# Fitting a helical minibinder to a bacterial GAF domain

The surface in question belongs to a bacterial GAF domain-containing protein. It spans pieces of helix, strand and loop, mixing aromatic and small nonpolar side chains with several acidic ones. The binder is a helical miniprotein of 66 residues.

Target sequence: MNQAKRLSALLNGEDDPIATLANAAAFLYQELDDLNWCGFYLFRAEKDALVVGPFQGKPACTRIAVGRGVCGTAFARNESVRVGNVHEFAGHIACDGASNSELVVPLRDEDGVPFAVLDLDSPTLNRFSAEDQRRVEESAAIIEKRIRSI

Starting binder: SLQEVRRLHRRLTRHLDFLGVKIRQYKRNPDGGDAQKVLEEAIRHAEGAAKLSVELKEAIRELARQ

The predicted pose of the binder on its target:
């Protein structure tokens, strides 16, 4: 059973959004090598910020302003952002000093409106290729589809 | 149904929240090369919210007929 089918089967039938995101983060963290962080940030309109959700890895920033850092930029643009070297990214927020590359993918509702981001960090420069981005976007689509059903 | 009403309300709320994101993005850089695109996105969210508001009204009316 391929990775996408395994992820879909893992999440099938779960009716709690926190449990869904927690297992999705653990699945991706185990499936993709060379990650030092894998998790979600959830938009909280009353805080005008992304707030850390379920994740694997070391403790992280709990809040990221919309438009700031890789996560805040991806959310504001409603676009995936792939950074080969986080130290060259203008406005980078260093939540974990071990991270050298990062991929952030928005999660969207049925109208295409983002409500969260999936964030992957690696200690290796240029860890995420264009193909890696496409595969992670496929996983994000599975996750957001499950969340829409709750 | 009540489930449909709650779903429409949630969708409407998200459009309005992200419209706020776009307004703030414009405020930060009104002369930027993407400023027109940012406003066009804001309009799309405003239009989505307007449409969902009508759908929500209809769903509430249907619930009230029970």
């Amino acid at each position: 059973m391929n990775q996408a089918k395994r992820l879909s089967a893992l999440l099938n039938g779960e009716d709690d959004p926190i449990a869904t995101l927690a297992n999705a983060a653990a699945f991706l963290y185990q499936e993709l090598d060379d990650l030092n962080w894998c998790g979600f940030y959830l938009f909280r309109a009353e805080k005008d910020a992304l707030v850390v959700g379920p994740f694997q890895g070391k403790p992280a920033c709990t809040r990221i302003a919309v438009g700031r850092g890789v996560c805040g930029t991806a959310f504001a643009r409603n676009e995936s952002v792939r950074v080969g070297n986080v130290h060259e990214f203008a406005g980078h927020i260093a939540c974990d000093g071990a991270s050298n590359s990062e991929l952030v993918v928005p999660l969207r509702d049925e109208d295409g409106v983002p409500f969260a981001v999936l964030d992957l960090d690696s200690p290796t420069l240029n860890r995420f290729s264009a193909e890696d981005q496409r595969r992670v976007e496929e996983s994000a689509a599975i996750i957001e589809k499950r969340i829409r059903s709750i | 149904s009540l489930q449909e009403v709650r779903r429409l309300h949630r969708r409407l709320t998200r459009h309005l929240d992200f419209l706020g994101v776009k307004i703030r993005q414009y405020k930060r850089n009104p002369d930027g090369g993407d400023a027109q695109k940012v406003l066009e996105e804001a309009i799309r969210h405003a239009e989505g919210a307007a449409k969902l508001s009508v759908e929500l009204k209809e769903a509430i009316r249907e619930l009230a007929r029970q």

Every structure and outcome here comes from computer prediction, with nothing measured in the laboratory. Each variant is compared with the template, the best design so far. All changes are to the binder, in its first helix unless stated otherwise.

## R11→S

Q: Does R11→S damage the interface?

A: Yes, predicted binding suffers. A long, positive side chain gives way to a small hydroxyl. Neither the starting design nor this variant docks convincingly, so no contact explains the decline. The template stays.

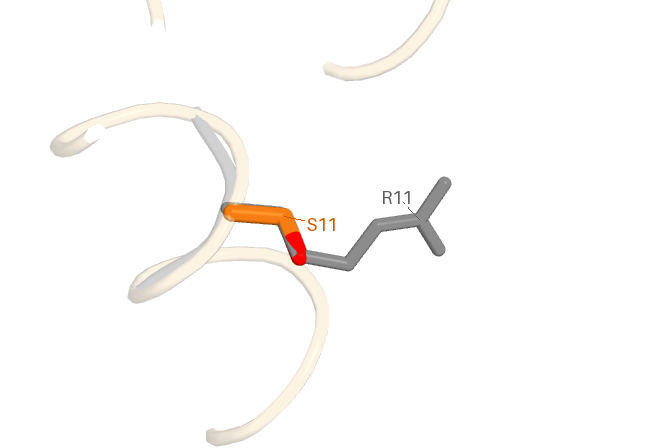
R11→S, with the old binder laid onto the new pose and no target residue close enough to draw; close-ups show old side chains in gray, new ones in orange and target residues in blue. Here and below, any dashes link polar atoms that lie close in one sampled model; the text counts only contacts that most of the models share.

## H15→K/Q25→E

Q: How would binding shift with H15→K/Q25→E?

A: It would likely weaken. The pair adds one positive and one negative charge, but the binder still has no reliable placement, and neither change can be singled out. Both are dropped.

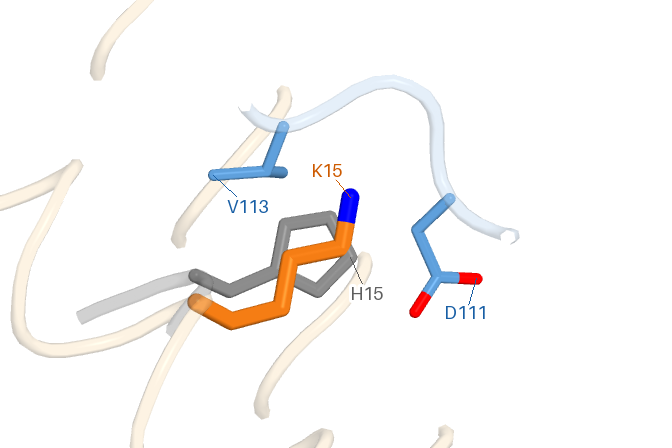
H15→K beside target D111 and V113.

## R11→Y/R24→Y

Q: Does R11→Y/R24→Y do anything to binding?

A: Yes, it is predicted to weaken it. Two arginines become aromatic and uncharged. Losing positive charge may be unhelpful near an acidic surface, but without a trustworthy pose that is a guess. The template stays.

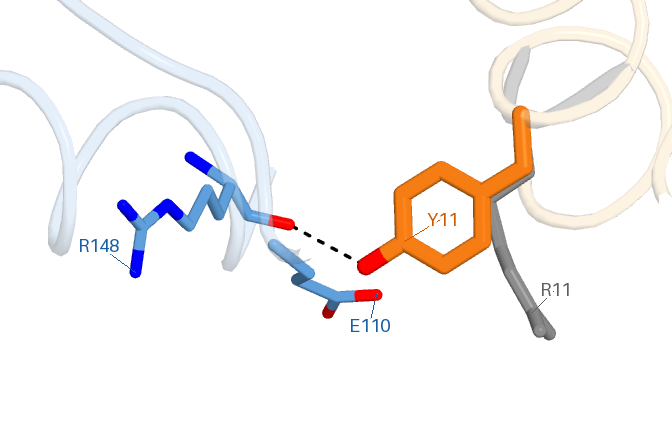
R11→Y near target E110 and R148, with the old binder laid onto the new pose.

## R10→W/R24→K

Q: Is R10→W/R24→K helpful, harmful or neutral?

A: Harmful, by prediction. Tryptophan replaces a charge with a bulky ring, while lysine keeps the charge at position 24. The docking remains too uncertain to supply a reason, and the pair is set aside.

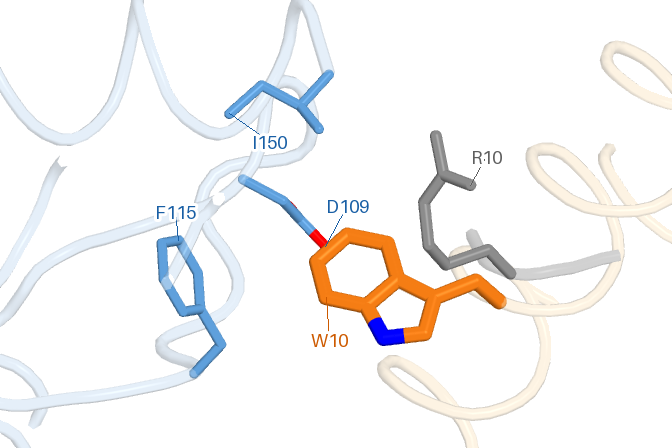
R10→W near target D109, F115 and I150.

## D17→P

Q: How does D17→P alter recognition of the target?

A: Predicted recognition worsens. Proline lacks a backbone amide hydrogen and tends to kink a helix. That could be the cause, though there is no dependable pose to check it against. The starting design remains the template.

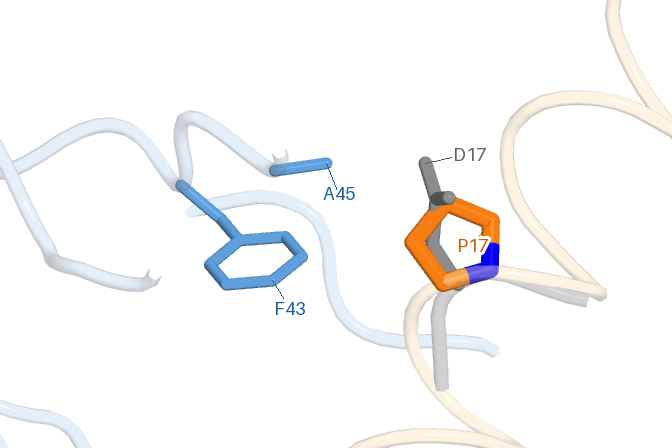
D17→P near target F43 and A45.

## D17→N/F18→Y

Q: Is the interface harmed by D17→N/F18→Y?

A: No, binding likely benefits greatly, and a well-defined pose appears. Binder N17 rests against target A45. Binder Y18 packs against target F75, V113 and P114 and hydrogen-bonds to the backbone of F75 and A76.

Tyrosine keeps phenylalanine's ring and adds a hydroxyl, which plausibly fixes the ring in place. Asparagine removes a negative charge facing an acid-rich site. Either or both could account for the gain, and the pair enters the template.

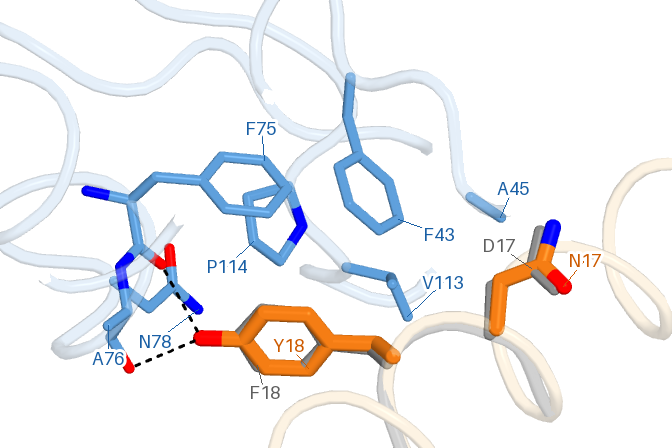
D17→N/F18→Y among target F43, A45, F75, A76, V113 and P114.

## Q3→R

Q: What would happen to binding with Q3→R?

A: It would probably not shift. Near the start of the helix, neither glutamine nor arginine makes a lasting contact with the target, so the added charge has no evident partner. Q3 stays.

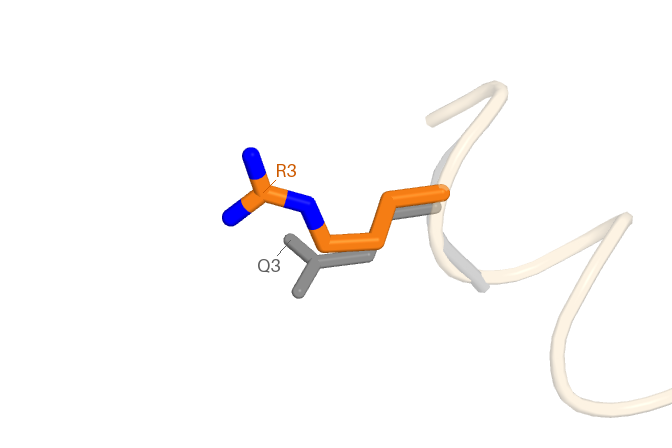
Q3→R, with no target residue close enough to draw.

## R14→N/Y18→F

Q: Does R14→N/Y18→F affect binding at all?

A: Yes, it weakens it in the model. Binder R14 packs against target D109 and F115 and forms a salt bridge with D109; N14 instead hydrogen-bonds to D109 and touches V113. Binder F18 keeps the ring packing but loses the backbone hydrogen bonds.

Elsewhere, binder R10 gains a salt bridge to target E110 and binder N17 meets target F43, without making up the loss. This variant alone cannot say which change is costly, and it is not kept.

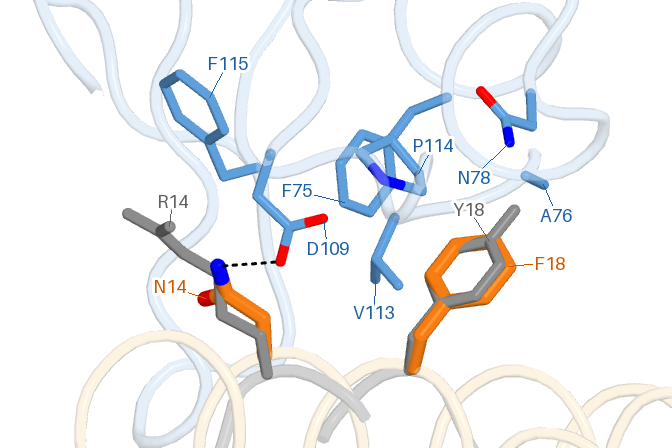
R14→N/Y18→F among target F75, A76, D109, V113, P114 and F115.

## R14→E/R28→H

Q: Does R14→E/R28→H help, hurt or make no difference?

A: It hurts badly in the prediction, and the defined pose is lost. Glutamate puts a negative charge where binder R14 pairs with target D109, so repulsion is a reasonable suspect. Binder R28 only grazes target V66, although its replacement may contribute too. The template stays.

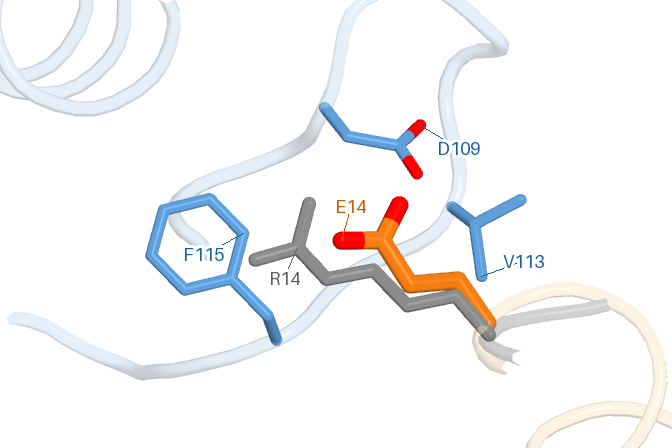
R14→E near target D109, V113 and F115, with the variant laid onto the earlier design's pose.

## Y18→S/R28→H

Q: What does Y18→S/R28→H do to recognition?

A: Modelled recognition worsens sharply, leaving no reliable docking. Serine has a hydroxyl, but it is probably too short to reach the backbone of target F75 and A76, and it has no ring to pack. R28→H appears in this variant and the last, so its share is unresolved. Neither change is kept.

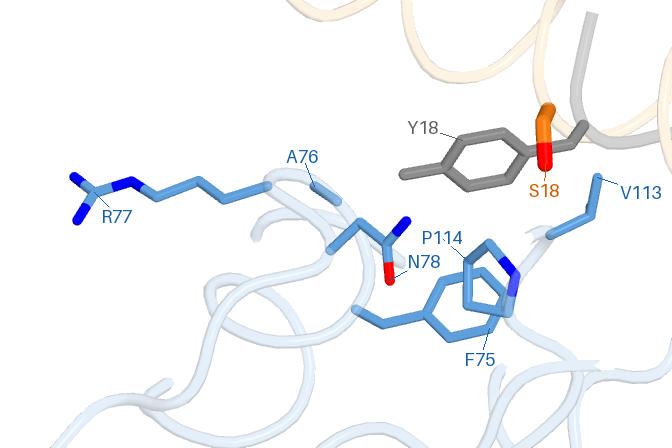
Y18→S near target F75, A76, V113 and P114.

## Y18→V/K22→I

Q: Would Y18→V/K22→I damage the interface?

A: Yes, binding likely suffers severely, and the placement becomes uncertain. In the template, binder Y18 and K22 both hydrogen-bond to the backbone of target A76. Valine and isoleucine side chains cannot do so, which may leave that end of the target helix unanchored. The template stays.

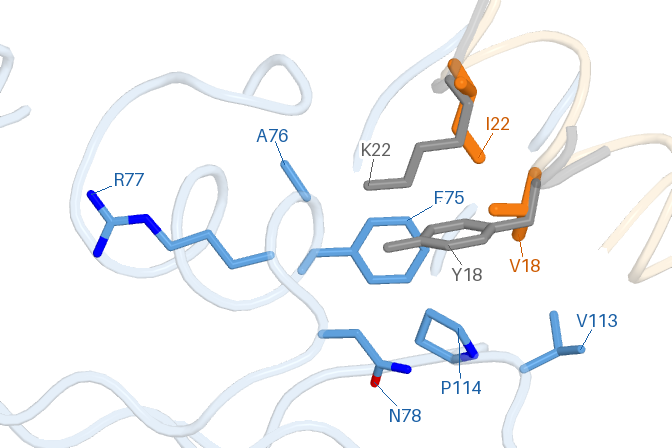
Y18→V/K22→I near target F75, A76, R77, N78, V113 and P114.

## R14→N/Q36→R

Q: How would binding respond to R14→N/Q36→R?

A: It would probably strengthen. Binder N14 again trades arginine's salt bridge for a hydrogen bond to target D109 and packing against V113. Binder R10 gains a salt bridge with target E110 and a hydrogen bond to the backbone of R148. Position 36, in the second helix, has no stable target contact before or after.

The shorter N14 may let the helix settle closer, though an indirect effect of R36 cannot be excluded. Since N14 is compatible with a gain here, Y18→F looks the likelier cause of the decline with R14→N/Y18→F. Both N14 and R36 join the template.

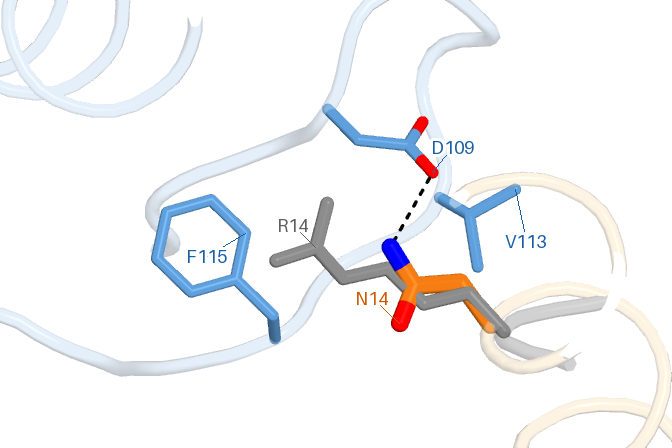
R14→N beside target D109, V113 and F115.

## V21→R/R24→M

Q: Does V21→R/R24→M make any difference to binding?

A: Yes, it is expected to weaken it greatly, and no convincing pose remains. Binder V21 packs against target F43, while binder R24 lies against target D48 in a salt bridge. The variant puts a long, charged group at the nonpolar contact and a neutral one at the acid. Either mismatch could be responsible, and both changes are dropped.

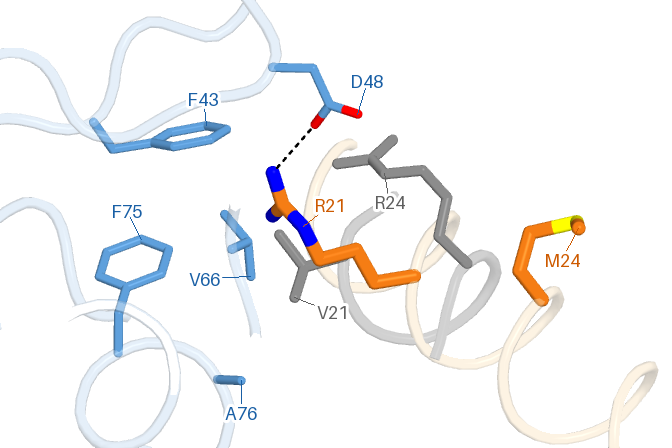
V21→R/R24→M near target F43, D48, V66, F75 and A76.

## Y18→F/R24→F

Q: Is Y18→F/R24→F a help, a hindrance or neither?

A: A large hindrance, as computed, with the docking no longer dependable. The variant removes binder Y18's hydroxyl and binder R24's charge pairing with target D48. The earlier F18 variant retains its pose with R24 present, which suggests that this salt bridge matters, although the two differ at position 36 as well. The template stays.

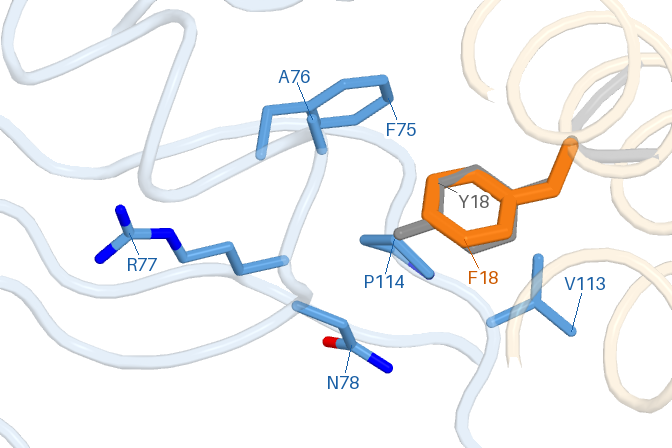
Y18→F near target F75, A76, V113 and P114.

## Q3→L/Y18→V

Q: How does recognition change with Q3→L/Y18→V?

A: It is predicted to worsen, though the pose survives. Binder V18 still touches target V113 and P114 but gives up the F75 packing and the backbone hydrogen bonds. Binder L3 only brushes target S149 and I150, much as Q3 brushes S149.

Binder R7 gains hydrogen bonds to the backbone of target R148 and S149, while binder R10 loses target E110 and binder N17 loses target A45. Valine seems too short to stand in for tyrosine, and the pair is not kept.

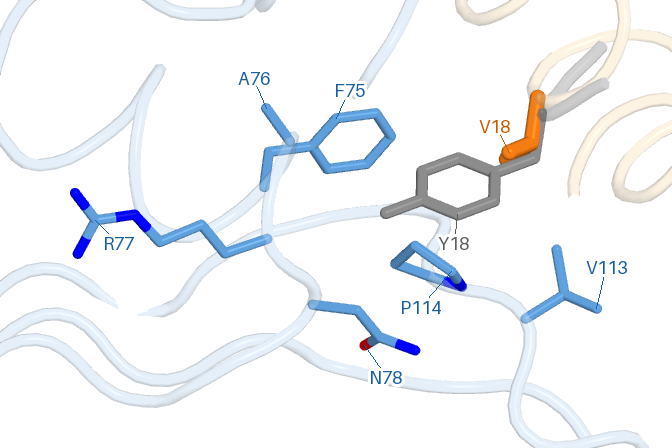
Y18→V near target F75, A76, V113 and P114.

## Q3→R

Q: On the current template, does Q3→R damage the interface?

A: No, binding likely holds at about the same level. Binder Q3 skims target S149, and R3 forms a hydrogen bond to its backbone. An exposed bond at the rim may be worth little because water competes for it. Q3 stays.

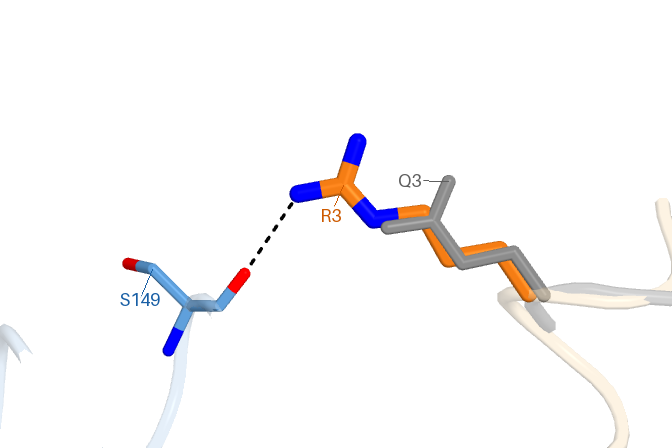
Q3→R beside target S149.

## R7→M

Q: Which way would binding move with R7→M?

A: Probably neither way. Arginine and methionine both make only glancing contact with target E110, so the charge at binder position 7 appears dispensable. Binder N14 gains some packing against target D109, with no clear benefit. The template keeps R7.

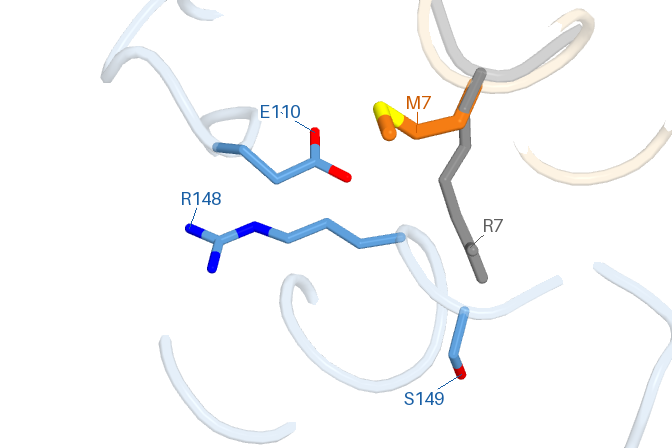
R7→M near target E110, R148 and S149.

## Q25→L

Q: Does Q25→L have any effect on binding?

A: Yes, it strengthens predicted binding. Binder Q25 hardly reaches target A76, whereas L25 packs against it. Leucine suits a helix and offers a nonpolar partner for alanine's methyl group.

Two hydrogen bonds also appear, from binder H15 to target D111 and from binder R28 to the backbone of target V66, suggesting that the whole helix sits more snugly. This lone change is carried forward.

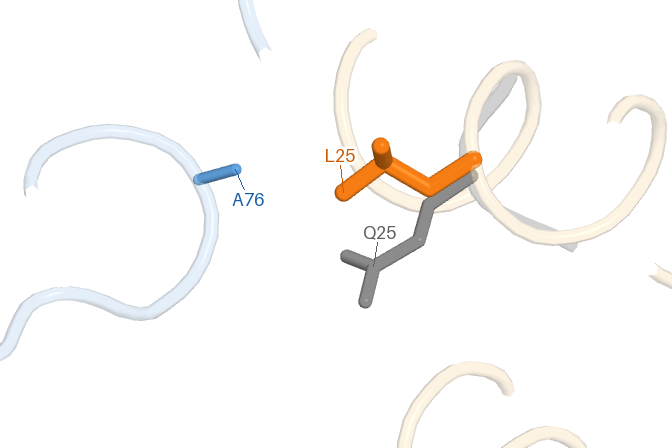
Q25→L beside target A76.

## The final design

The best design carries R14→N/D17→N/F18→Y/Q25→L/Q36→R. It is predicted to bind far better than the start, with a confidently modelled interface.

Final binder: SLQEVRRLHRRLTNHLNYLGVKIRLYKRNPDGGDARKVLEEAIRHAEGAAKLSVELKEAIRELARQ

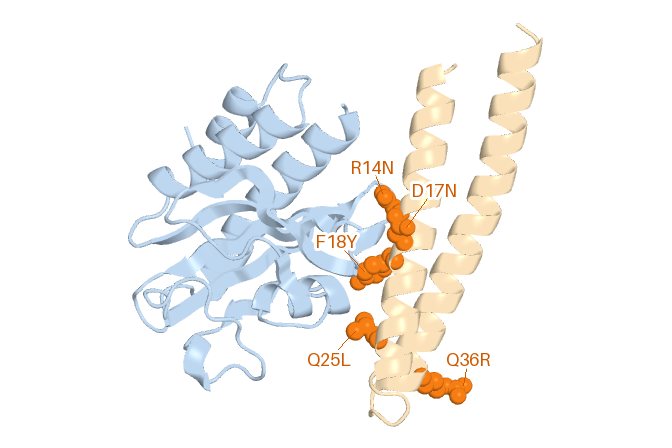
The whole final complex, with the target in pale blue, the binder in pale orange and the side chains that differ from the start as orange spheres.

## What this target wants from a binder

The predictions favor one helix laid across the site, with tyrosine at binder position 18 packing against target F75, V113 and P114 and hydrogen-bonding to the backbone of F75 and A76. Around it, binder V21 and L25 offer nonpolar surfaces to target F43 and A76, and neutral N17 rests on target A45. From the second helix, binder H45 adds packing on target V113.

Polar and positive side chains line the acidic loop region: binder R10 pairs with target E110, R11 and H15 with D111, and N14 with D109. Farther along, binder R24 forms a salt bridge with target D48, while K22 and R28 hydrogen-bond to the backbone of target A76 and V66. Binder positions 3 and 7 tolerate the single changes tried.

The predictions argue against proline at binder position 17 and serine at 11. They also disfavor variants with phenylalanine, serine or valine at 18, an acid at 14, arginine at 21, or no positive charge at 24. Those latter changes all come in pairs, so their individual costs remain inferences.